Q: How can an antibody grip a surface where arginines and carboxylates surround a few hydrophobic side chains, given that burying a charge without a partner is costly? The target is a DUF4263 domain-containing protein from Rhizobium, possibly a single domain of it, and the binder is an antibody Fv.

Target: MERHVRTMLKLREIDRNFKRRSFNDGVYSATFPFVELANDKPVKILKPIYLGQDDPSRILDHGNKWLFTVNRLKQLLPRDIVFAVEGPTGQSSRRRAFQEAIDQFRASDIQVVDATREHELLEAVRS

Starting Fv: VH: EVQLQQSGAELVKPGASVKLSCKASGYTFTGFRSHWVKQRPGRGLEWIGRINSGNGYIKYNLKFKSKATLTVDKPSSTAYMQLSSLTSEDSAVYYCARGEIEGNYYFDYWGQGTTLTVSS VL: QAVVTQESALTTSPGETVTLTCRSSTGDIDFFYIVNWVQEKPRHLFTGLIGGTDNRKPGVPARFSGSLIGNKAALTITGAQTEDEAIYFCALQHQFPTVFGGGTKLTVL

This is the structural model for those sequences.
Amino acid sequence: MERHVRTMLKLREIDRNFKRRSFNDGVYSATFPFVELANDKPVKILKPIYLGQDDPSRILDHGNKWLFTVNRLKQLLPRDIVFAVEGPTGQSSRRRAFQEAIDQFRASDIQVVDATREHELLEAVRS
Amino acid sequence: EVQLQQSGAELVKPGASVKLSCKASGYTFTGFRSHWVKQRPGRGLEWIGRINSGNGYIKYNLKFKSKATLTVDKPSSTAYMQLSSLTSEDSAVYYCARGEIEGNYYFDYWGQGTTLTVSS
Amino acid sequence: QAVVTQESALTTSPGETVTLTCRSSTGDIDFFYIVNWVQEKPRHLFTGLIGGTDNRKPGVPARFSGSLIGNKAALTITGAQTEDEAIYFCALQHQFPTVFGGGTKLTVL
């Protein structure tokens, strides 16, 4: 999924605006694959996240990891954070877990976009 | 009960600025978002933006980003929208509406509207 | 920017079931869309009815229900009543901005 997003950004010639960056609060660290910089300051994060795991608990666990990461590092991160998400197909319980995860991202003011729709990704990057 | 009381009607000249208010009662103001909506006759409803009353995070409709400025005052439980460089296109009724942060009710309670008339 | 389309007007009778629909120009409405239904009664009396596609706000009569039907969001009134005469807006968000439909004027005769 990260490779798909990178390929899309390259085709639009906007990938050079985004760099891979790590953030560390002294105890916890995480690396984000797409961080937009303005005057060497982070201003936007784009994070591709796969939430199509084969059972609902794994979907929630993976979503909660990234929700925790953003909340833990919040004072270091830019305010403008976008999760580009690929969700499950089919099962209602996996879809319910997916919906719960993205609702919690939105409650933390994280923008959620469908990673499988290129024009939606571009709109989120530009906004 | 949940109430959103908006400021009174405004009559202003082109080029001026105006600050509209929306006072919330009956709920924990900092636990919700405040949305602003524009209504013109025959043109329906336009979403202007929202502000998280607890953390101050704002999202604007890009159409209004240079026109509107959203703020909150936590002690008074009041949301504000300032509209700048007014033109006749800004004449409308403006609403505030409450939205959940956790959940999907984005417009569950509405203010009564404030009529803004921009007249030369 | 998306265009959100609703029926301009519908007429029903007390006791009948009526369904209002809402469609986005950007594609089929799925669970990435946040769907809200809002009622406007005379003198700019707005209230939310439905959030998250199908979640009825507490205090809203059980005759109101929300769903997805095919590629559209839907508001169904099962057993319409004369006080249901109003304008109904859908509001859709899957990106920013949130976009309102043009509203459906429901007449109950």
């Amino acid at each position: 999924m990260e490779r798909h997003v990178r390929t899309m950004l390259k085709l639009r010639e906007i990938d050079r605006n985004f760099k891979r960056r790590s953030f560390n609060d002294g105890v916890y660290s995480a690396t984000f694959p797409f961080v937009e910089l303005a005057n060497d300051k982070p201003v936007k994060i784009l994070k591709p996240i796969y939430l199509g795991q084969d059972d609902p608990s794994r979907i929630l666990d993976h979503g909660n990891k990234w929700l925790f990461t953003v909340n833990r590092l919040k004072q270091l991160l830019p305010r403008d954070i976008v999760f580009a998400v690929e969700g499950p197909t089919g099962q209602s319980s996996r879809r319910r877990a997916f919906q719960e995860a993205i609702d919690q991202f939105r409650a933390s003011d994280i923008q959620v976009v469908d990673a499988t729709r290129e024009h939606e990704l571009l709109e989120a990057v530009r906004s | 009960e949940v109430q959103l009381q908006q400021s009174g009607a405004e009559l202003v000249k082109p080029g001026a600025s105006v600050k509209l208010s929306c006072k919330a009662s009956g709920y924990t103001f900092t636990g919700f978002r405040s949305h602003w909506v524009k209504q013109r006759p025959g043109r329906g409803l336009e979403w202007i933006g929202r502000i998280n009353s607890g953390n101050g995070y704002i999202k604007y409709n890009l159409k209004f980003k240079s026109k509107a400025t959203l703020t909150v005052d936590k002690p008074s439980s009041t949301a504000y929208m300032q509209l700048s460089s007014l033109t006749s296109e800004d004449s409308a009724v403006y609403y505030c509406a409450r939205g959940e942060i956790e959940g999907n009710y984005y417009f569950d309670y509405w203010g009564q509207g404030t009529t803004l008339t921009v007249s030369s | 920017q998306a265009v959100v389309t609703q029926e301009s007007a519908l007429t029903t009778s007390p006791g009948e079931t009526v369904t209002l629909t809402c469609r986005s120009s950007t594609g089929d409405i799925d669970f990435f869309y946040i769907v809200n239904w809002v009622q406007e009664k005379p003198r700019h009396l707005f209230t939310g009815l439905i959030g998250g596609t199908d979640n009825r706000k507490p205090g809203v009569p059980a005759r109101f229900s929300g769903s997805l039907i095919g590629n559209k969001a839907a508001l169904t009134i099962t057993g319409a009543q004369t006080e249901d005469e109003a304008i109904y807006f859908c509001a859709l968000q899957h990106q920013f901005p949130t976009v309102f439909g043009g509203g459906t004027k429901l007449t109950v005769l």

A: Its loops have to match both shape and charge. Every structure and effect on binding described here comes from computation, not from an experiment. Binder residues carry H: or L: for the heavy or light chain, target residues have no prefix, and numbering runs sequentially along each chain. Each step modifies the incumbent, the best design so far.

Q: What does H:G56D do to the starting design?

A: It is predicted to boost binding and is kept. This CDR-H2 position only grazes Arg79, whether as glycine or aspartate. Longer-range attraction between opposite charges may help, but no new contact explains the gain.

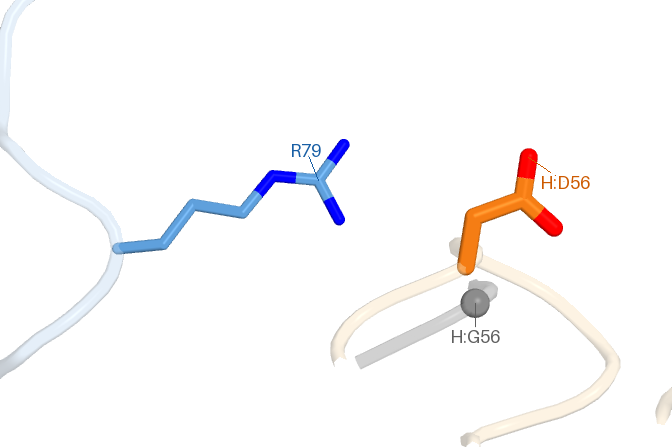
H:G56D beside Arg79, with the old residue in gray, the new one in orange and the target's residues in blue. The close-ups each come from a single predicted structure, whose polar contacts are dashed; the discussion ignores those that don't recur across predictions.

Q: What about H:K59R, L:F31Y, L:Q95P and L:F96L together?

A: Predicted affinity is far lower, so the incumbent stays. Beforehand, H:Lys59 pairs with Asp80, L:Phe31 lies against Arg95 and Phe98, L:Gln95 meets Val113 and Glu120, and L:Phe96 touches Gln111. The variant cannot be placed reliably on the target. Proline might distort CDR-L3, but no single replacement can be blamed.

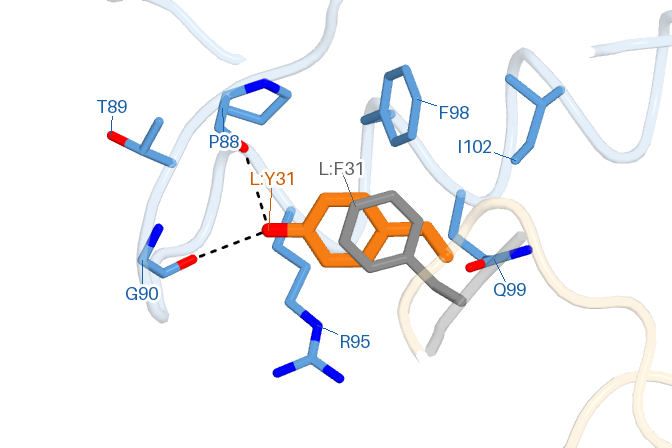
L:F31Y among Arg95, Phe98, Gln99 and Ile102.

Q: And H:Y57F?

A: Predicted affinity is essentially unchanged, and tyrosine stays. Either ring rests against Arg79 and Asp109, which suggests that the hydroxyl adds little at this CDR-H2 position.

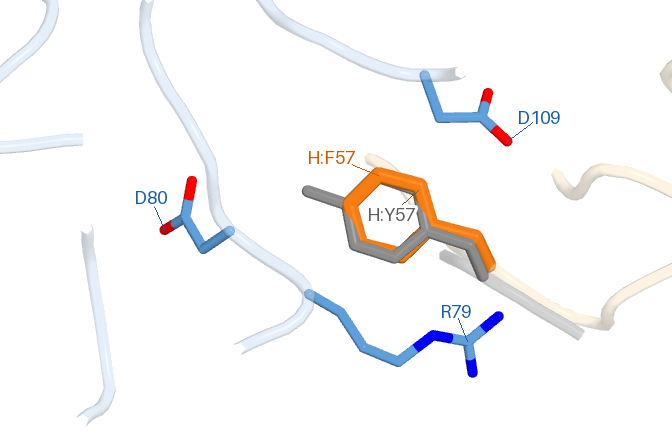
H:Y57F with Arg79, Asp80 and Asp109.

Q: How does L:T26K with L:I34W fare?

A: The pair is computed to be strongly unfavorable and is dropped. In the incumbent's CDR-L1, L:Thr26 brushes Arg117 and L:Ile34 leans on Arg106. The variant has no dependable bound structure, so repulsion of the lysine and crowding by the tryptophan are only possibilities.

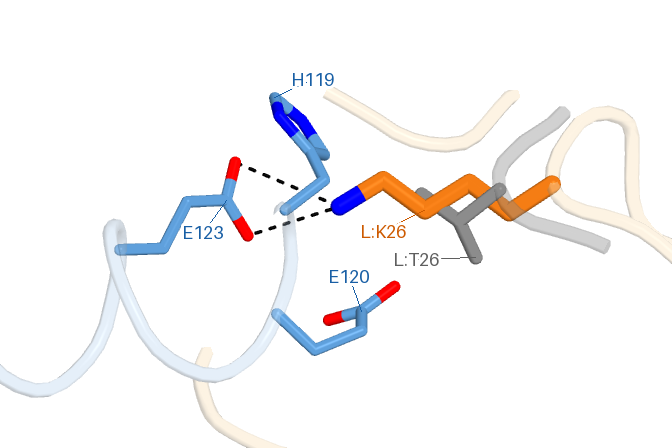
L:T26K with His119, Glu120 and Glu123.

Q: What happens with H:N104R?

A: The modelled interaction gets stronger, giving a new incumbent. H:Asn104 in CDR-H3 scarcely reaches Asp103 on a target helix, whereas arginine forms a salt bridge with it. Added length and positive charge probably account for the gain.

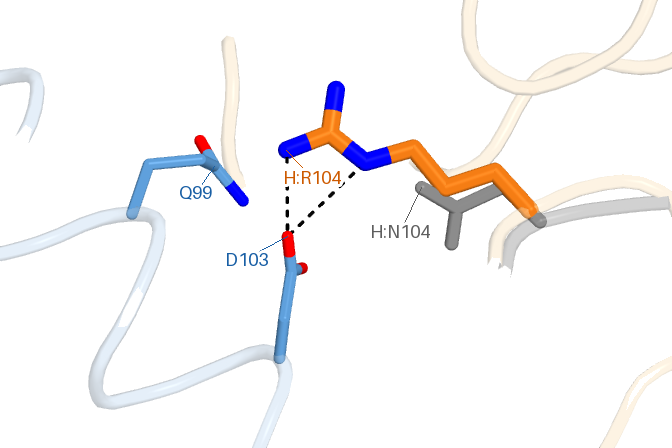
H:N104R beside Gln99 and Asp103.

Q: What of the step combining L:F31E, L:Q95L, L:F96S and L:P97I?

A: Predicted affinity increases, and all four are carried forward. Where L:Phe31 simply lies against Arg95 and Phe98, glutamate forms a salt bridge with Arg95 while touching Phe98 and Gln99. L:Leu95 gives up glutamine's hydrogen bond to the Glu120 backbone but stays against Val113 and Glu120, reaches Glu123, and hydrogen-bonds to Gln111 through its own backbone.

L:Ser96 touches Gln111 as phenylalanine does, and neither L:Pro97 nor L:Ile97 makes lasting contact. Elsewhere, L:Phe32 picks up Val85 and H:Lys59 loses Asp80. The new charge pair and a better hydrophobic match at Val113 are plausible causes, though neither is isolated.

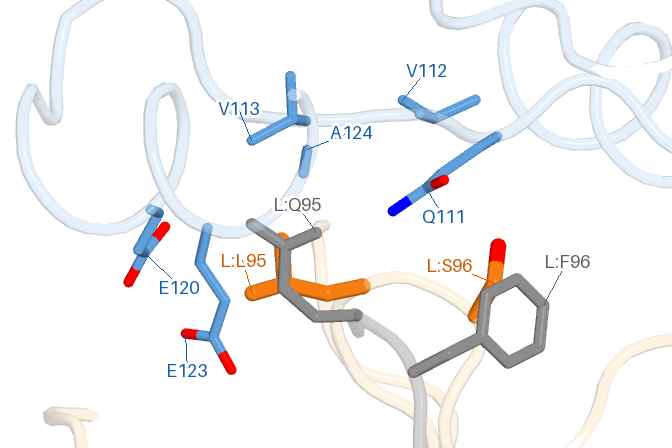
L:Q95L and L:F96S with Gln111, Val113, Glu120 and Glu123.

Q: What does H:N52K do?

A: It is computed to be about neutral, so asparagine remains. Lysine trades a hydrogen bond to Asp109 for a salt bridge and also bonds to the Ala107 backbone, while the L:Glu31 backbone gains a bond to Gln99. However, H:Tyr57 leaves Arg79, and Gln111 loses its bond to L:Leu95 and its contact with L:Ser96. The gains and losses seem to cancel.

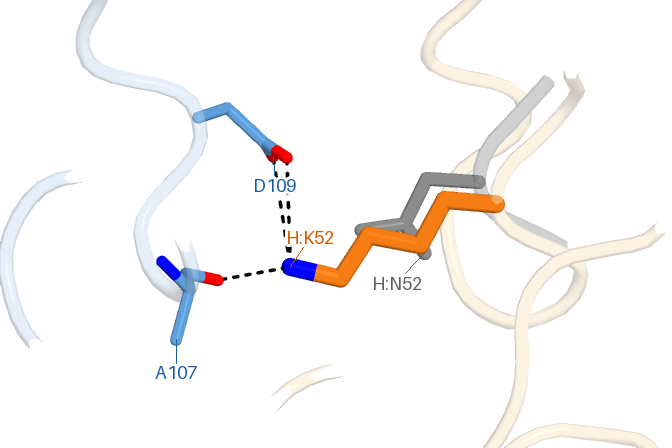
H:N52K beside Ala107 and Asp109.

Q: And L:F32Y?

A: It is predicted to diminish binding sharply and is discarded. L:Phe32 in CDR-L1 nestles among Val85, Phe98, Val112, Val113 and Asp114, a mostly hydrophobic patch. No trustworthy complex emerges with tyrosine. Its hydroxyl may lack room there, or shed water without finding a hydrogen-bond partner.

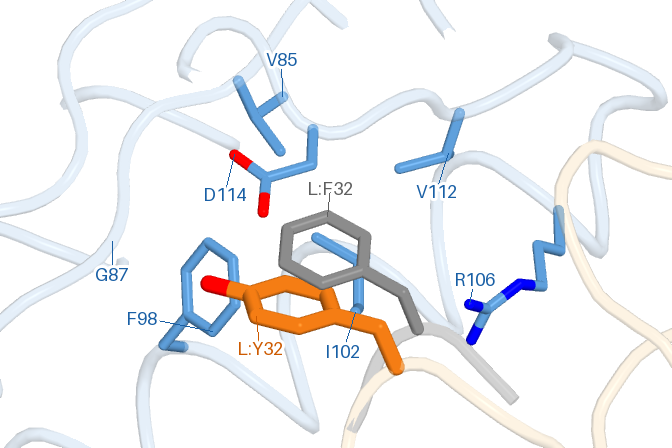
L:F32Y overlaid on the incumbent's pose, amid Val85, Phe98, Ile102, Val112 and Asp114.

Q: How about H:R33K, H:N52S, H:Y57Q and L:L95P?

A: The modelled interaction gets much weaker, and the incumbent stands. H:Lys33 in CDR-H1 keeps the salt bridge to Asp109 but lacks arginine's hydrogen bond to the Arg106 backbone. The shorter H:Ser52 loses the bond to Asp109, and H:Gln57 replaces the ring with an amide that bonds to the backbones of Arg79 and Asp109. L:Pro95, which has no backbone NH, loses the Gln111 bond and the Glu123 contact.

Among other shifts, H:Lys59 regains Asp80 but approaches the like-charged Lys44, and L:Phe32 leaves Val85. Several of these losses may share responsibility.

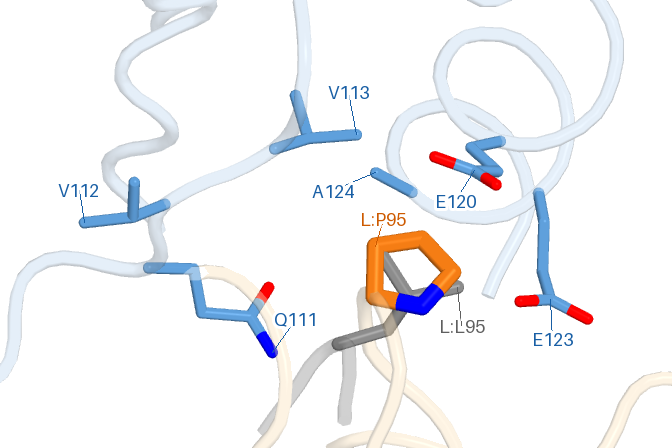
L:L95P with Gln111, Val113, Glu120 and Glu123.

Q: What follows from H:D56N, H:Y57F, L:E31D and L:L95F?

A: Predicted affinity decreases steeply, so none is kept. H:Asn56 and H:Phe57 preserve their contacts, although the former removes a negative charge near Arg79. The shorter L:Asp31 still pairs with Arg95 but misses Phe98, and L:Phe95 touches Gln111 without the backbone hydrogen bond. H:Glu102 gains contact with Ala107. Since H:Y57F alone is neutral in an earlier step, the other replacements are likelier causes.

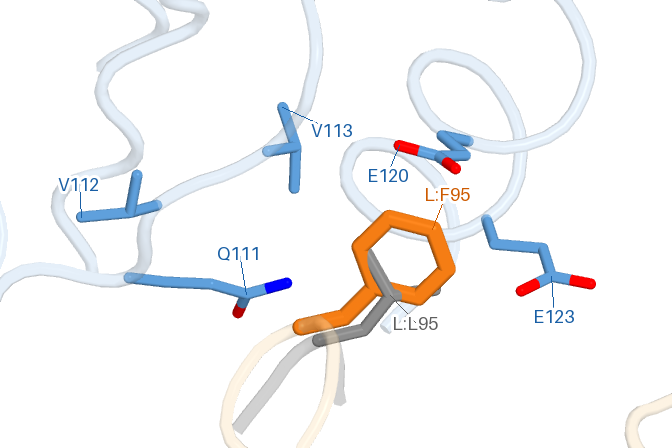
L:L95F beside Gln111, Val113, Glu120 and Glu123.

Q: What about L:F32N?

A: This replacement is computed to be highly unfavorable, and phenylalanine stays. How the variant would sit is uncertain, but a small polar amide is probably a poor substitute for a ring against Val85, Phe98 and Val112. Together with the tyrosine result, this suggests that the patch prefers a large, wholly nonpolar side chain.

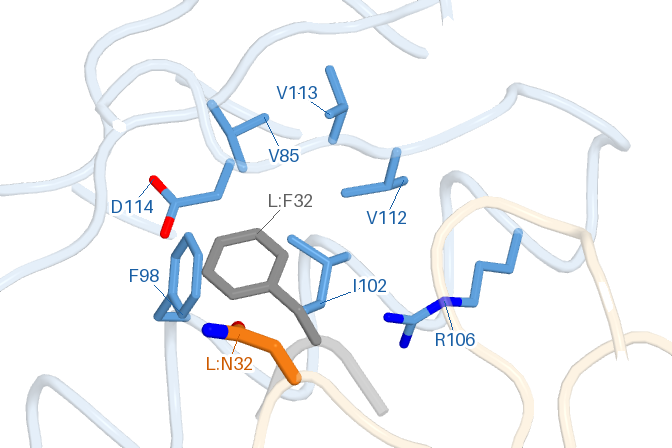
L:F32N superimposed on the incumbent's pose, with Val85, Phe98, Val112, Val113 and Asp114.

Q: And H:R33S, H:R104K, L:L95I and L:S96T?

A: Predicted affinity is much lower, and the set is rejected. In the incumbent, H:Arg33 holds Asp109 and the Arg106 backbone, H:Arg104 pairs with Asp103, and L:Leu95 and L:Ser96 meet Gln111. The variant settles into no reliable arrangement. Serine has neither the reach nor the charge of H:Arg33, but its effect cannot be separated from the rest.

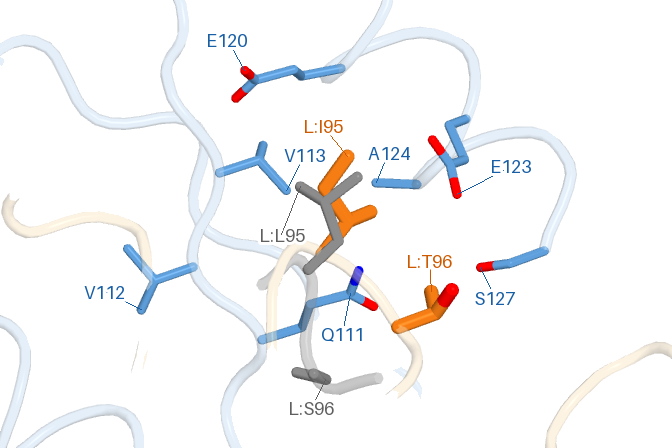
L:L95I and L:S96T with Gln111, Val113, Glu120 and Glu123.

Q: How do H:Y57W and H:I101V fare?

A: The modelled interaction holds roughly steady, leaving the incumbent in place. Tryptophan covers Arg79 and Asp109 as tyrosine does, and valine in CDR-H3 retains isoleucine's contact with Ala107. L:Tyr33 gains a hydrogen bond to Glu120 and L:Leu95 reaches Ala124, perhaps offsetting Gln111's lost bond to L:Leu95 and lost contact with L:Ser96.

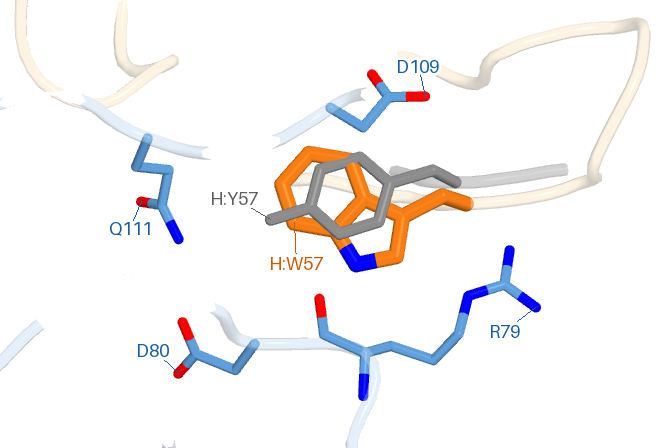
H:Y57W with Arg79, Asp80, Asp109 and Gln111.

Q: What happens with H:G31S and H:N55T?

A: Together they are predicted to boost binding, and both are kept. Neither H:Gly31 nor H:Ser31 in CDR-H1 engages the target consistently. Like asparagine, H:Thr55 in CDR-H2 hydrogen-bonds to Asp109 and, through its backbone, to Arg79. H:Arg104 newly touches Gln99, but the contacts at the replaced positions do not explain the gain.

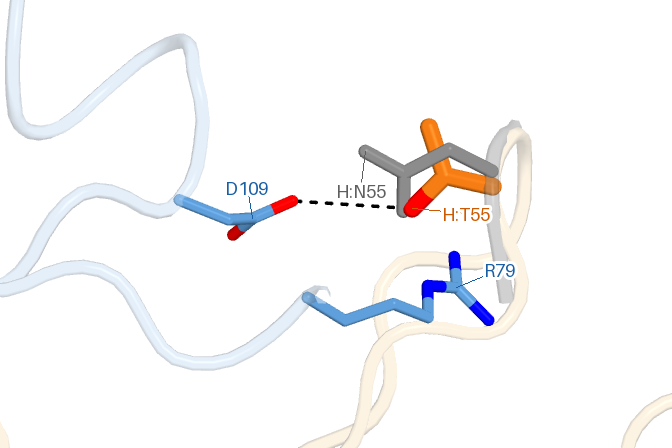
H:N55T beside Arg79 and Asp109.

Q: Which design is best overall?

A: This last incumbent, whose predicted affinity is far higher than the starting design's and whose interface is modelled with confidence. It carries H:G31S, H:N55T, H:G56D, H:N104R, L:F31E, L:Q95L, L:F96S and L:P97I.

Final Fv: VH: EVQLQQSGAELVKPGASVKLSCKASGYTFTSFRSHWVKQRPGRGLEWIGRINSGTDYIKYNLKFKSKATLTVDKPSSTAYMQLSSLTSEDSAVYYCARGEIEGRYYFDYWGQGTTLTVSS VL: QAVVTQESALTTSPGETVTLTCRSSTGDIDEFYIVNWVQEKPRHLFTGLIGGTDNRKPGVPARFSGSLIGNKAALTITGAQTEDEAIYFCALQHLSITVFGGGTKLTVL

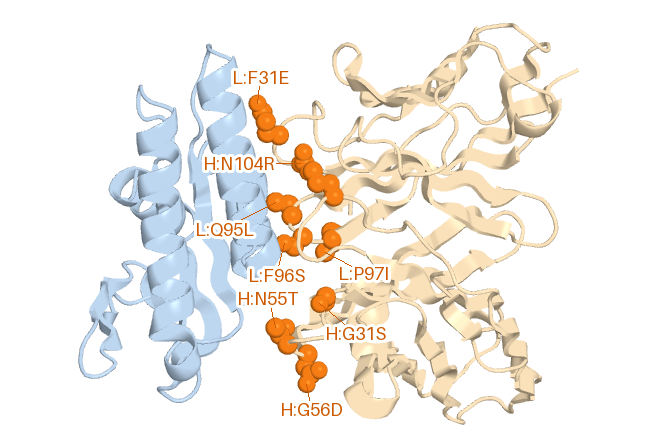
The whole final complex, with the target pale blue, the binder pale orange and side chains that differ from the start as orange spheres.

Q: So what does this target want from a binder?

A: The predictions favor L:Phe32 in the hydrophobic patch, with complementary charges around it: H:Arg104 for Asp103, H:Arg33 for Asp109 and L:Glu31 for Arg95. They also favor L:Leu95 against Val113, with its backbone bonded to Gln111, although the evidence for these last three residues comes from combined replacements. Near Arg79 and Asp109, they support hydrogen-bonding H:Asn52 and H:Thr55, acidic H:Asp56, and a ring such as H:Tyr57, where other aromatics do about as well.

They argue most clearly against polar replacements for L:Phe32, even an added hydroxyl, and more tentatively against shortening H:Arg33 or putting proline in place of L:Leu95. An extra salt bridge may bring no predicted gain if neighboring contacts are lost with it.